Side-chain substitutions in a minibinder against a SPARK domain-containing protein

The surface this binder covers on its target, a SPARK domain-containing protein from Heteroderinae, is a broad, mostly hydrophobic stretch of helices and loops with scattered charges. The binder has 71 residues and three helices.

Target sequence: MAILPENMATKNSSPVSQPPLPIVPLCLLKCKDNHMVQMESEWSSNFVFPLNGLLRSGASSEQMSERVKQLCRHNSELANCLQECPTSVENEIMQMGLEPWQGICLNIRDMQTQFGCWKTNIDAILLACSLESQKLRYDIESFTRNVSVKLVESICIDLSHLSNCFVGQYGRYCGRISQKLIGTLFESSRVTIVKMLRIKWNDEGHEES

Starting binder: SKEEKKFLRLAFNALINFLGFIYFFFLDGDEEESERFEEHYKKLWRNPLFLSDEEFIEEAAKVLKEFAKFL

Here is the predicted structure of the unmutated complex.
């Protein structure tokens, strides 16, 4: 059974059918498959190769900027593909997940000016936030053993603390431009999470008795 | 716990998206750890519409378990 809201197309005894379930999932799946193929062809077996790994690899600022541009291009193509699919809660959530990348992609030039400093200080930044990372790891491990709503709240708090630590440390080592870039990324991501929870919650929590 | 499973699915969906940004910008791992994370992430990415709430939660927990190894 698809999770899509069956009420979108029609209401009631009307003979007008709801959006066909195979059409909505197929459209979204085609967009996701194309995106995954592009990411794999560009990133090889390191589909989600971490930027920190690039910073340590000896890659130049231009090479790192090109990798971010490639990701931005693929995300933009995914967004365009999704806009051609029928409206659905899942489609809306996927498009929201791309919103934080728009901010990054508009600021690639600023990021490129910061990569040198990030390369120099990445190990120190990671070490400075290791306590926050360890707390998050501990709570995730506890969660995977005993899934609960309360541990989700703990993980969200841990993510907030880790995010604030990174924003502070990038700012401390590399200045205000770095702090703004990283801060904007995390704030945009936080806003997106709240939107996603509200949409899914309203759709499934609006059930009248 | 039906309502708890619906909330957990929503929370996992949101967390998975946020974890992608954390992983990409802030974490470091070796090739083997990255391949295992990617295996579970791709599975969840491709098939979320066909999973029950319980199945989604189980698969999302696997993604989180692999993610934690980068921390």
């Amino acid at each position: 059974m698809a999770i899509l809201p069956e009420n979108m197309a029609t209401k009631n005894s009307s003979p007008v059918s709801q959006p066909p379930l195979p059409i909505v999932p197929l459209c979204l799946l085609k967009c996701k498959d194309n995106h995954m193929v592009q990411m794999e062809s560009e990133w090889s077996s390191n589909f989600v190769f971490p930027l920190n790994g690039l910073l340590r690899s000896g890659a130049s600022s231009e090479q790192m900027s090109e990798r971010v541009k490639q990701l931005c291009r693929h995300n933009s193509e995914l967004a365009n593909c999704l806009q051609e699919c029928p409206t659905s809660v899942e489609n809306e959530i996927m498009q929201m997940g791309l919103e934080p990348w728009q901010g990054i992609c508009l600021n690639i030039r600023d990021m490129q000016t910061q990569f040198g400093c990030w390369k120099t200080n990445i190990d120190a930044i990671l070490l400075a936030c290791s306590l926050e990372s360890q707390k998050l790891r501990y709570d995730i491990e506890s969660f995977t053993r005993n899934v609960s709503v309360k541990l989700v709240e703990s993980i969200c708090i841990d993510l907030s603390h880790l995010s604030n630590c990174f924003v502070g440390q990038y700012g401390r080592y590399c200045g205000r431009i770095s702090q703004k870039l990283i801060g904007t990324l995390f704030e945009s991501s936080r806003v997106t999470i709240v939107k996603m929870l509200r949409i899914k919650w309203n759709d499934e929590g609006h059930e009248e008795s | 716990s039906k309502e708890e499973k619906k909330f957990l699915r929503l929370a996992f969906n949101a967390l998975i998206n946020f974890l992608g940004f954390i992983y990409f910008f802030f974490l470091d791992g070796d090739e083997e750890e990255s391949e295992r994370f990617e295996e579970h992430y791709k599975k969840l990415w491709r098939n979320p519409l066909f999973l029950s709430d319980e199945e989604f939660i189980e698969e999302a927990a696997k993604v989180l378990k692999e993610f934690a190894k980068f921390l």

All structures and shifts in binding described here come from computation, not experiment. Each mutant is built on and compared with the incumbent, meaning the best design so far, and substitutions always refer to the binder.

1. In p.Glu35His + p.Leu64Tyr, the original glutamate on helix 2 grazes target Ser45, and the leucine on helix 3 rests against target Ile140 and Phe143. Predicted binding is about the same, so the start remains the incumbent. His35 finds no steady partner and Tyr64 keeps only Phe143, suggesting that the larger ring adds little.

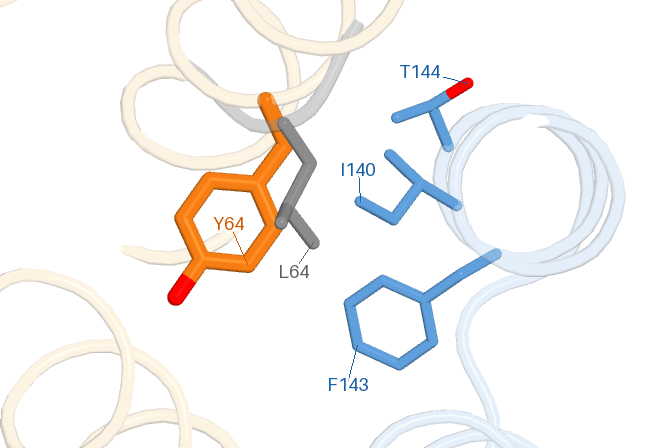
p.Leu64Tyr, with the old side chain in gray, the new one in orange, and target Ile140, Phe143 and Thr144 in blue. These views use one predicted model apiece and draw its polar contacts as dashes; the text follows the consensus of the predictions, so the two can differ.

2. Next is p.Leu8Phe + p.Glu38Gln. Leu8 on helix 1 sits among target Val147, Val149 and Val152, while Glu38 on helix 2 meets target Asn46 and Phe47 and hydrogen-bonds to the Val48 backbone. The mutant ties in silico and is dropped. Of the three valines, Phe8 retains only Val152. Gln38 preserves the backbone bond, which apparently needs no negative charge.

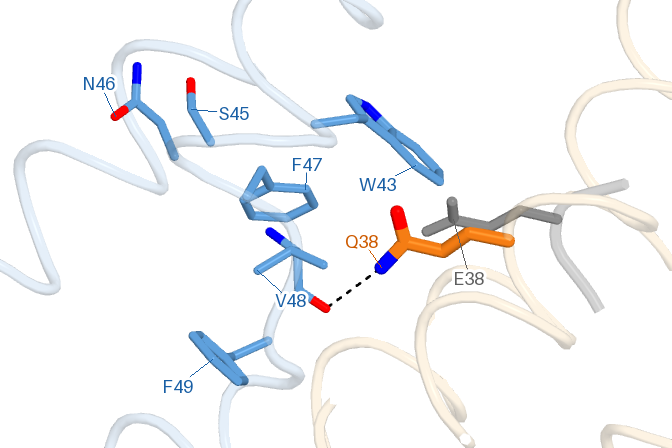
p.Glu38Gln beside target Trp43, Asn46, Phe47 and Val48.

3. With p.Arg46Asn + p.Lys65Trp, helix 2 changes an arginine that salt-bridges target Asp33 and touches Met36, and helix 3 a lysine that skims target Ile140 and Thr144. The model sees little difference, and the incumbent stays. The bridge disappears while Trp65 settles against target Glu141 and Thr144, so the effects may be small or may cancel.

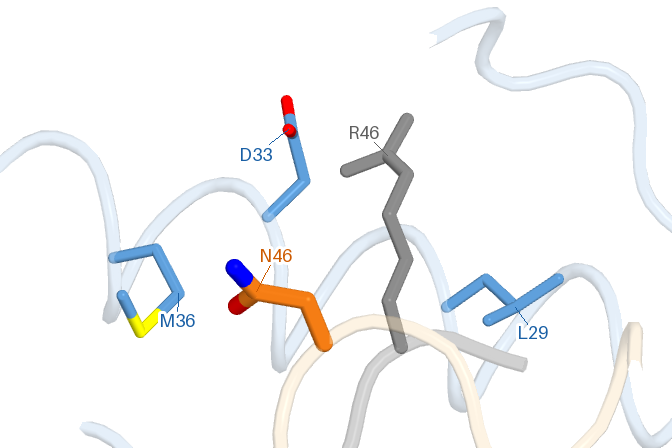
p.Arg46Asn near target Leu29, Asp33 and Met36.

4. The pair p.Arg46Asn + p.Leu71Met replaces that same arginine and the terminal leucine, which contacts target Ser133, Leu136 and Arg137. This is a poorer predicted binder and is discarded. Met71 keeps those partners, but binder Ala68 trades packing against target Ile140 for a backbone hydrogen bond to Arg137. Mutant 3 casts suspicion on the methionine, although Trp65 could have masked a cost of Asn46 there.

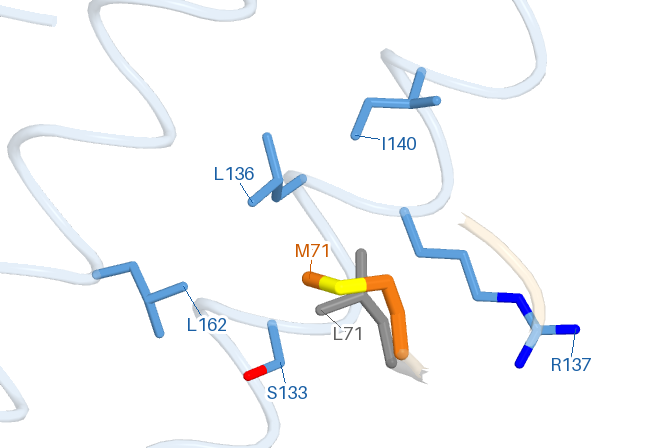
p.Leu71Met among target Ser133, Leu136, Arg137 and Ile140.

5. The single substitution p.Pro48Ser replaces a helix 2 proline that only brushes target Lys32. It is predicted to strengthen binding greatly and becomes the incumbent. Ser48 hydrogen-bonds to Lys32, and binder Lys6 and Arg9 now reach target Trp201. Proline lacks the backbone NH that helices use for hydrogen bonding, so removing it may matter as much as the new contact, or more.

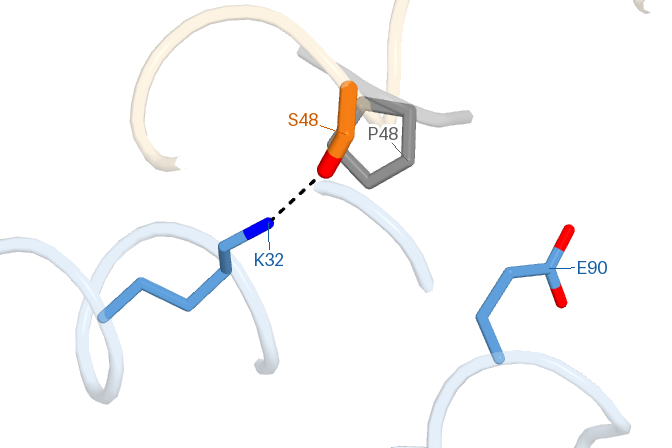
p.Pro48Ser with target Lys32 and Glu90.

6. In p.Tyr23Gly + p.Trp45Tyr, the helix 1 tyrosine lightly touches target Phe49. The helix 2 tryptophan hydrogen-bonds with target Lys32 and lies against it, Met36 and Leu78. Predicted binding holds level, and neither substitution is kept. Gly23 makes scant contact, while Tyr45 exchanges Leu78 for target Phe47 and a hydrogen bond to His35, plausibly an even trade.

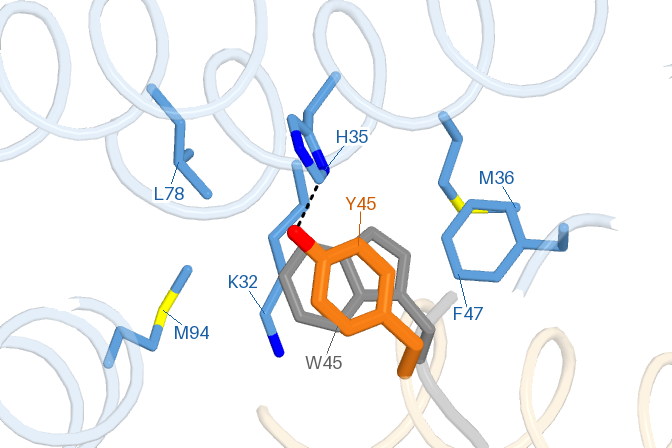
p.Trp45Tyr among target Lys32, His35, Met36, Phe47 and Leu78.

7. On helix 2, p.Phe50Tyr adds a hydroxyl to a ring contacting target Leu21 and Leu29. By the model, the mutant is about as likely to bind, so Phe50 stays. Tyr50 meets target Val24 and Leu29, and either aromatic seems adequate.

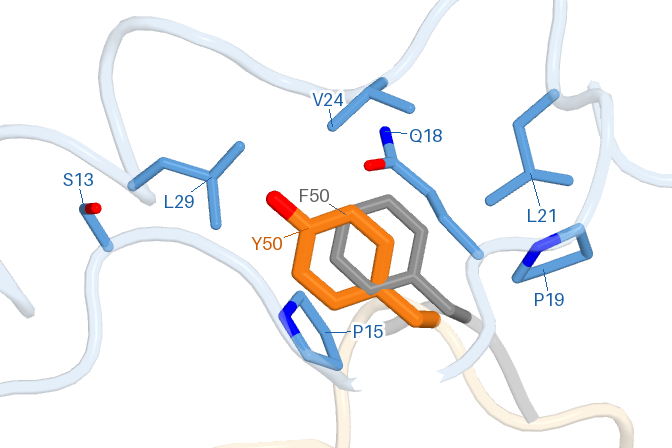
p.Phe50Tyr near target Leu21, Val24 and Leu29.

8. The combination p.Asp28Pro + p.Ala61Lys alters a loop aspartate salt-bridged to target Arg56 and a helix 3 alanine touching target Thr144. Computed stability of the complex hardly moves, leaving the incumbent in place. Pro28 has no lasting contact, whereas Lys61 spans target Thr144 and Val147. Either the bridge contributes little or the added packing offsets its loss.

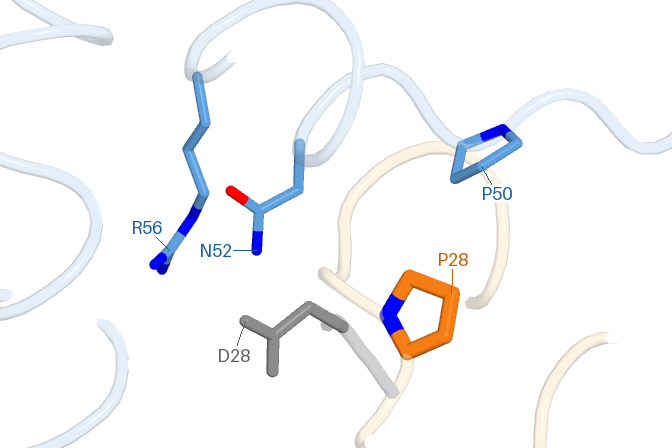
p.Asp28Pro beside target Pro50, Asn52 and Arg56.

9. Both parts of p.Leu15Ile + p.Phe21Ile fall on helix 1, where Leu15 touches target Ile155 and Phe21 nestles among target Pro100, Trp101, Ile104 and Leu185. The mutant outperforms the incumbent in silico and replaces it. Ile15 keeps its partner, Ile21 gives up Ile104, and binder Phe18 gains target Ser163 and Arg190. Less bulk at position 21 may let the helix seat better, but neither substitution is tested alone.

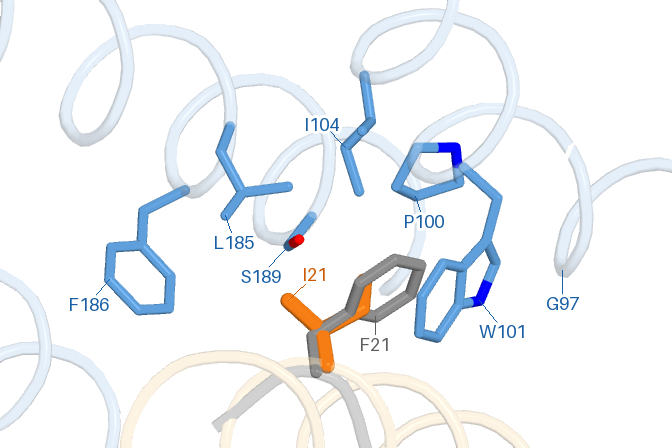
p.Phe21Ile among target Pro100, Trp101, Ile104 and Leu185.

10. Also on helix 1 is p.Asn17Gly + p.Phe24Tyr. Asn17 hydrogen-bonds to the backbone of target Gly97, and Phe24 lies among target Phe49, Leu51, Leu71 and Trp101. The pair is predicted to destabilize the complex and is dropped. Gly17 loses steady contact, while Tyr24 adds target Val48 and Pro50. The lost bond, glycine's low helix propensity or a hydroxyl in greasy surroundings could each be responsible.

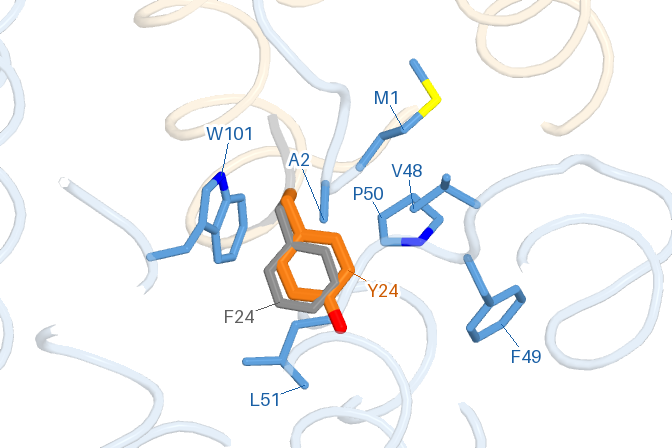
p.Phe24Tyr with target Val48, Phe49, Pro50, Leu51 and Trp101.

11. In p.Leu8Glu + p.Ile21Leu, the original Leu8 contacts target Phe143 and the loop from Val147 to Val149, and Ile21 contacts target Pro100, Trp101 and Leu185. By the model this mutant is less likely to bind, so the incumbent stands. Leu21 keeps the same neighbors, but Glu8 holds only Val147. A charge on a nonpolar patch is the likely problem, though altered branching at 21 may contribute.

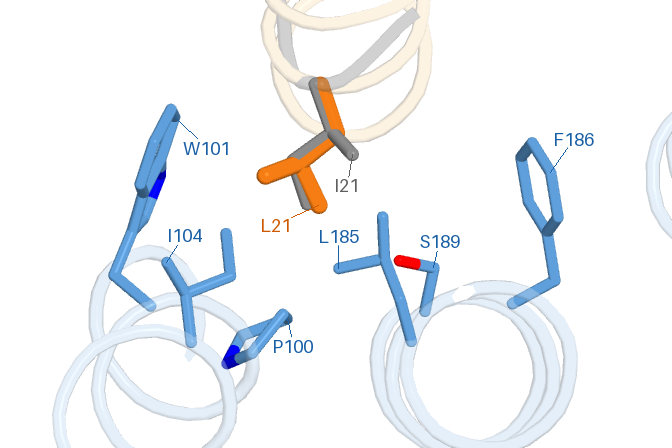
p.Ile21Leu near target Pro100, Trp101 and Leu185.

12. With p.Leu10Ile + p.Asp28Gly, the changes fall on a helix 1 leucine touching target Ile93, Ile199 and Trp201, and on the aspartate paired with target Arg56. The result is a comparable predicted binder, not carried forward. Ile10 swaps Ile93 for target Met196 and Leu197, and Gly28 merely grazes target Asn52. As in mutant 8, the salt bridge looks dispensable.

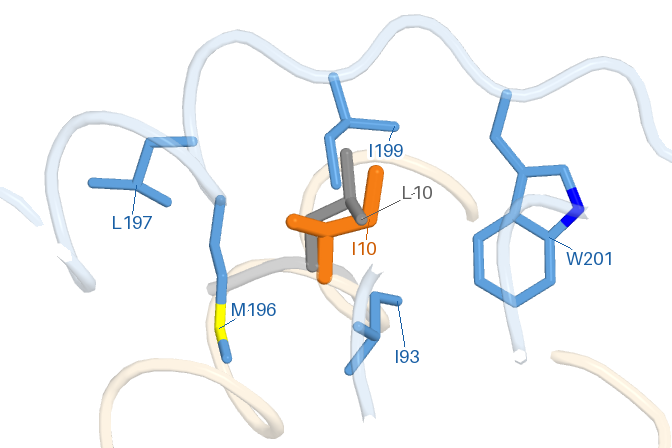
p.Leu10Ile among target Ile93, Met196, Leu197, Ile199 and Trp201.

13. On helix 2, p.Trp45Asp + p.Ser48Trp replaces two hydrogen-bonding partners of target Lys32, with Trp45 also covering target Met36 and Leu78. Performance in silico is essentially unchanged, and the incumbent remains. Asp45 salt-bridges Lys32, while Trp48 lies against target Glu90, Ile93 and Met94, perhaps making up for the lost ring. This fits the idea that position 48 benefits mainly from not being proline.

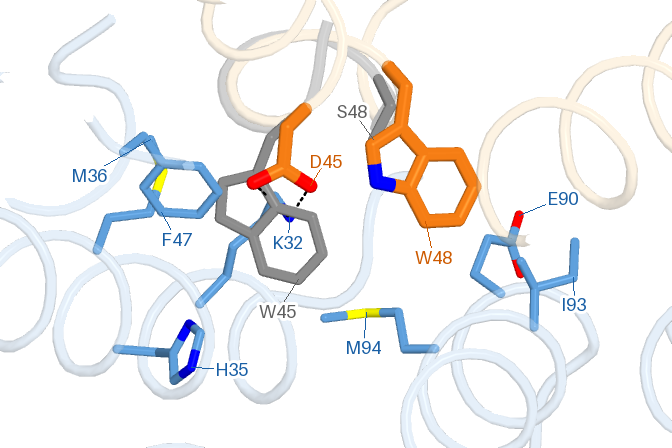
p.Trp45Asp + p.Ser48Trp with target Lys32, Met36, Glu90, Ile93 and Met94.

14. On helix 1, p.Phe12Met + p.Gly20Val changes a ring resting on target Phe143 and Val147 and a glycine just within reach of target Trp101. The mutant is a better predicted binder and takes over as incumbent. Met12 keeps Phe143, Val20 still hardly meets Trp101, and binder Ile15 gains target Leu159. These contacts do not clearly explain the gain. Replacing glycine might steady the helix, but the two effects cannot be separated.

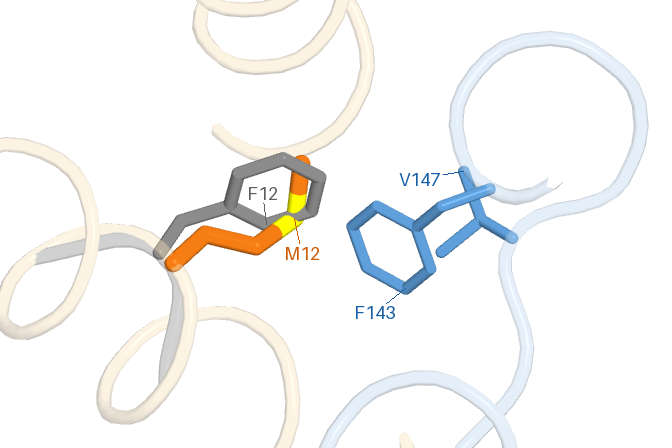
p.Phe12Met beside target Phe143 and Val147.

15. The substitution p.Ile57Val shortens a helix 3 side chain that touches target Val147. Predicted binding is much the same, so Ile57 stays. Valine reaches the same partner, suggesting that the extra carbon matters little.

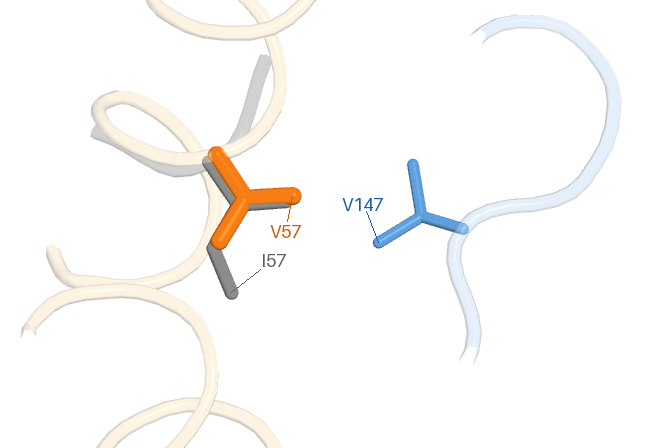
p.Ile57Val next to target Val147.

The best design overall is mutant 14, which carries p.Phe12Met + p.Leu15Ile + p.Gly20Val + p.Phe21Ile + p.Pro48Ser. It is a far better predicted binder than the start, and its interface is modelled with confidence.

Final binder: SKEEKKFLRLAMNAIINFLVIIYFFFLDGDEEESERFEEHYKKLWRNSLFLSDEEFIEEAAKVLKEFAKFL

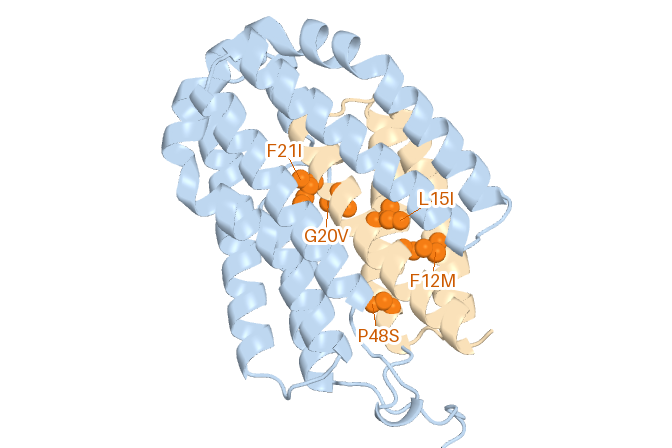
The final complex, with the target in pale blue, the binder in pale orange, and side chains that differ from the start as orange spheres.

The predictions favor a hydrophobic helix 1 at the center of the interface. Binder Phe18, Phe24, Phe25 and Phe26 cover a surface that includes target Leu51, Trp101, Phe166 and Phe186. Around them, moderate nonpolar side chains do best: Leu8, Ile15 paired with Ile21, and Met12 paired with Val20. On helix 2, the favored design hydrogen-bonds through Glu38 to the backbone of target Val48 and through Ser48 to target Lys32. Binder Leu64, Ala68 and Leu71 add nonpolar cover along the target helix from Ser133 to Phe143, while binder positions 28, 45, 50 and 57 tolerate the alternatives tried.

Above all, the predictions argue against proline at binder position 48. More tentatively, since each comes paired with another substitution, they disfavor glutamate at 8, glycine at 17, tyrosine at 24 and methionine at 71.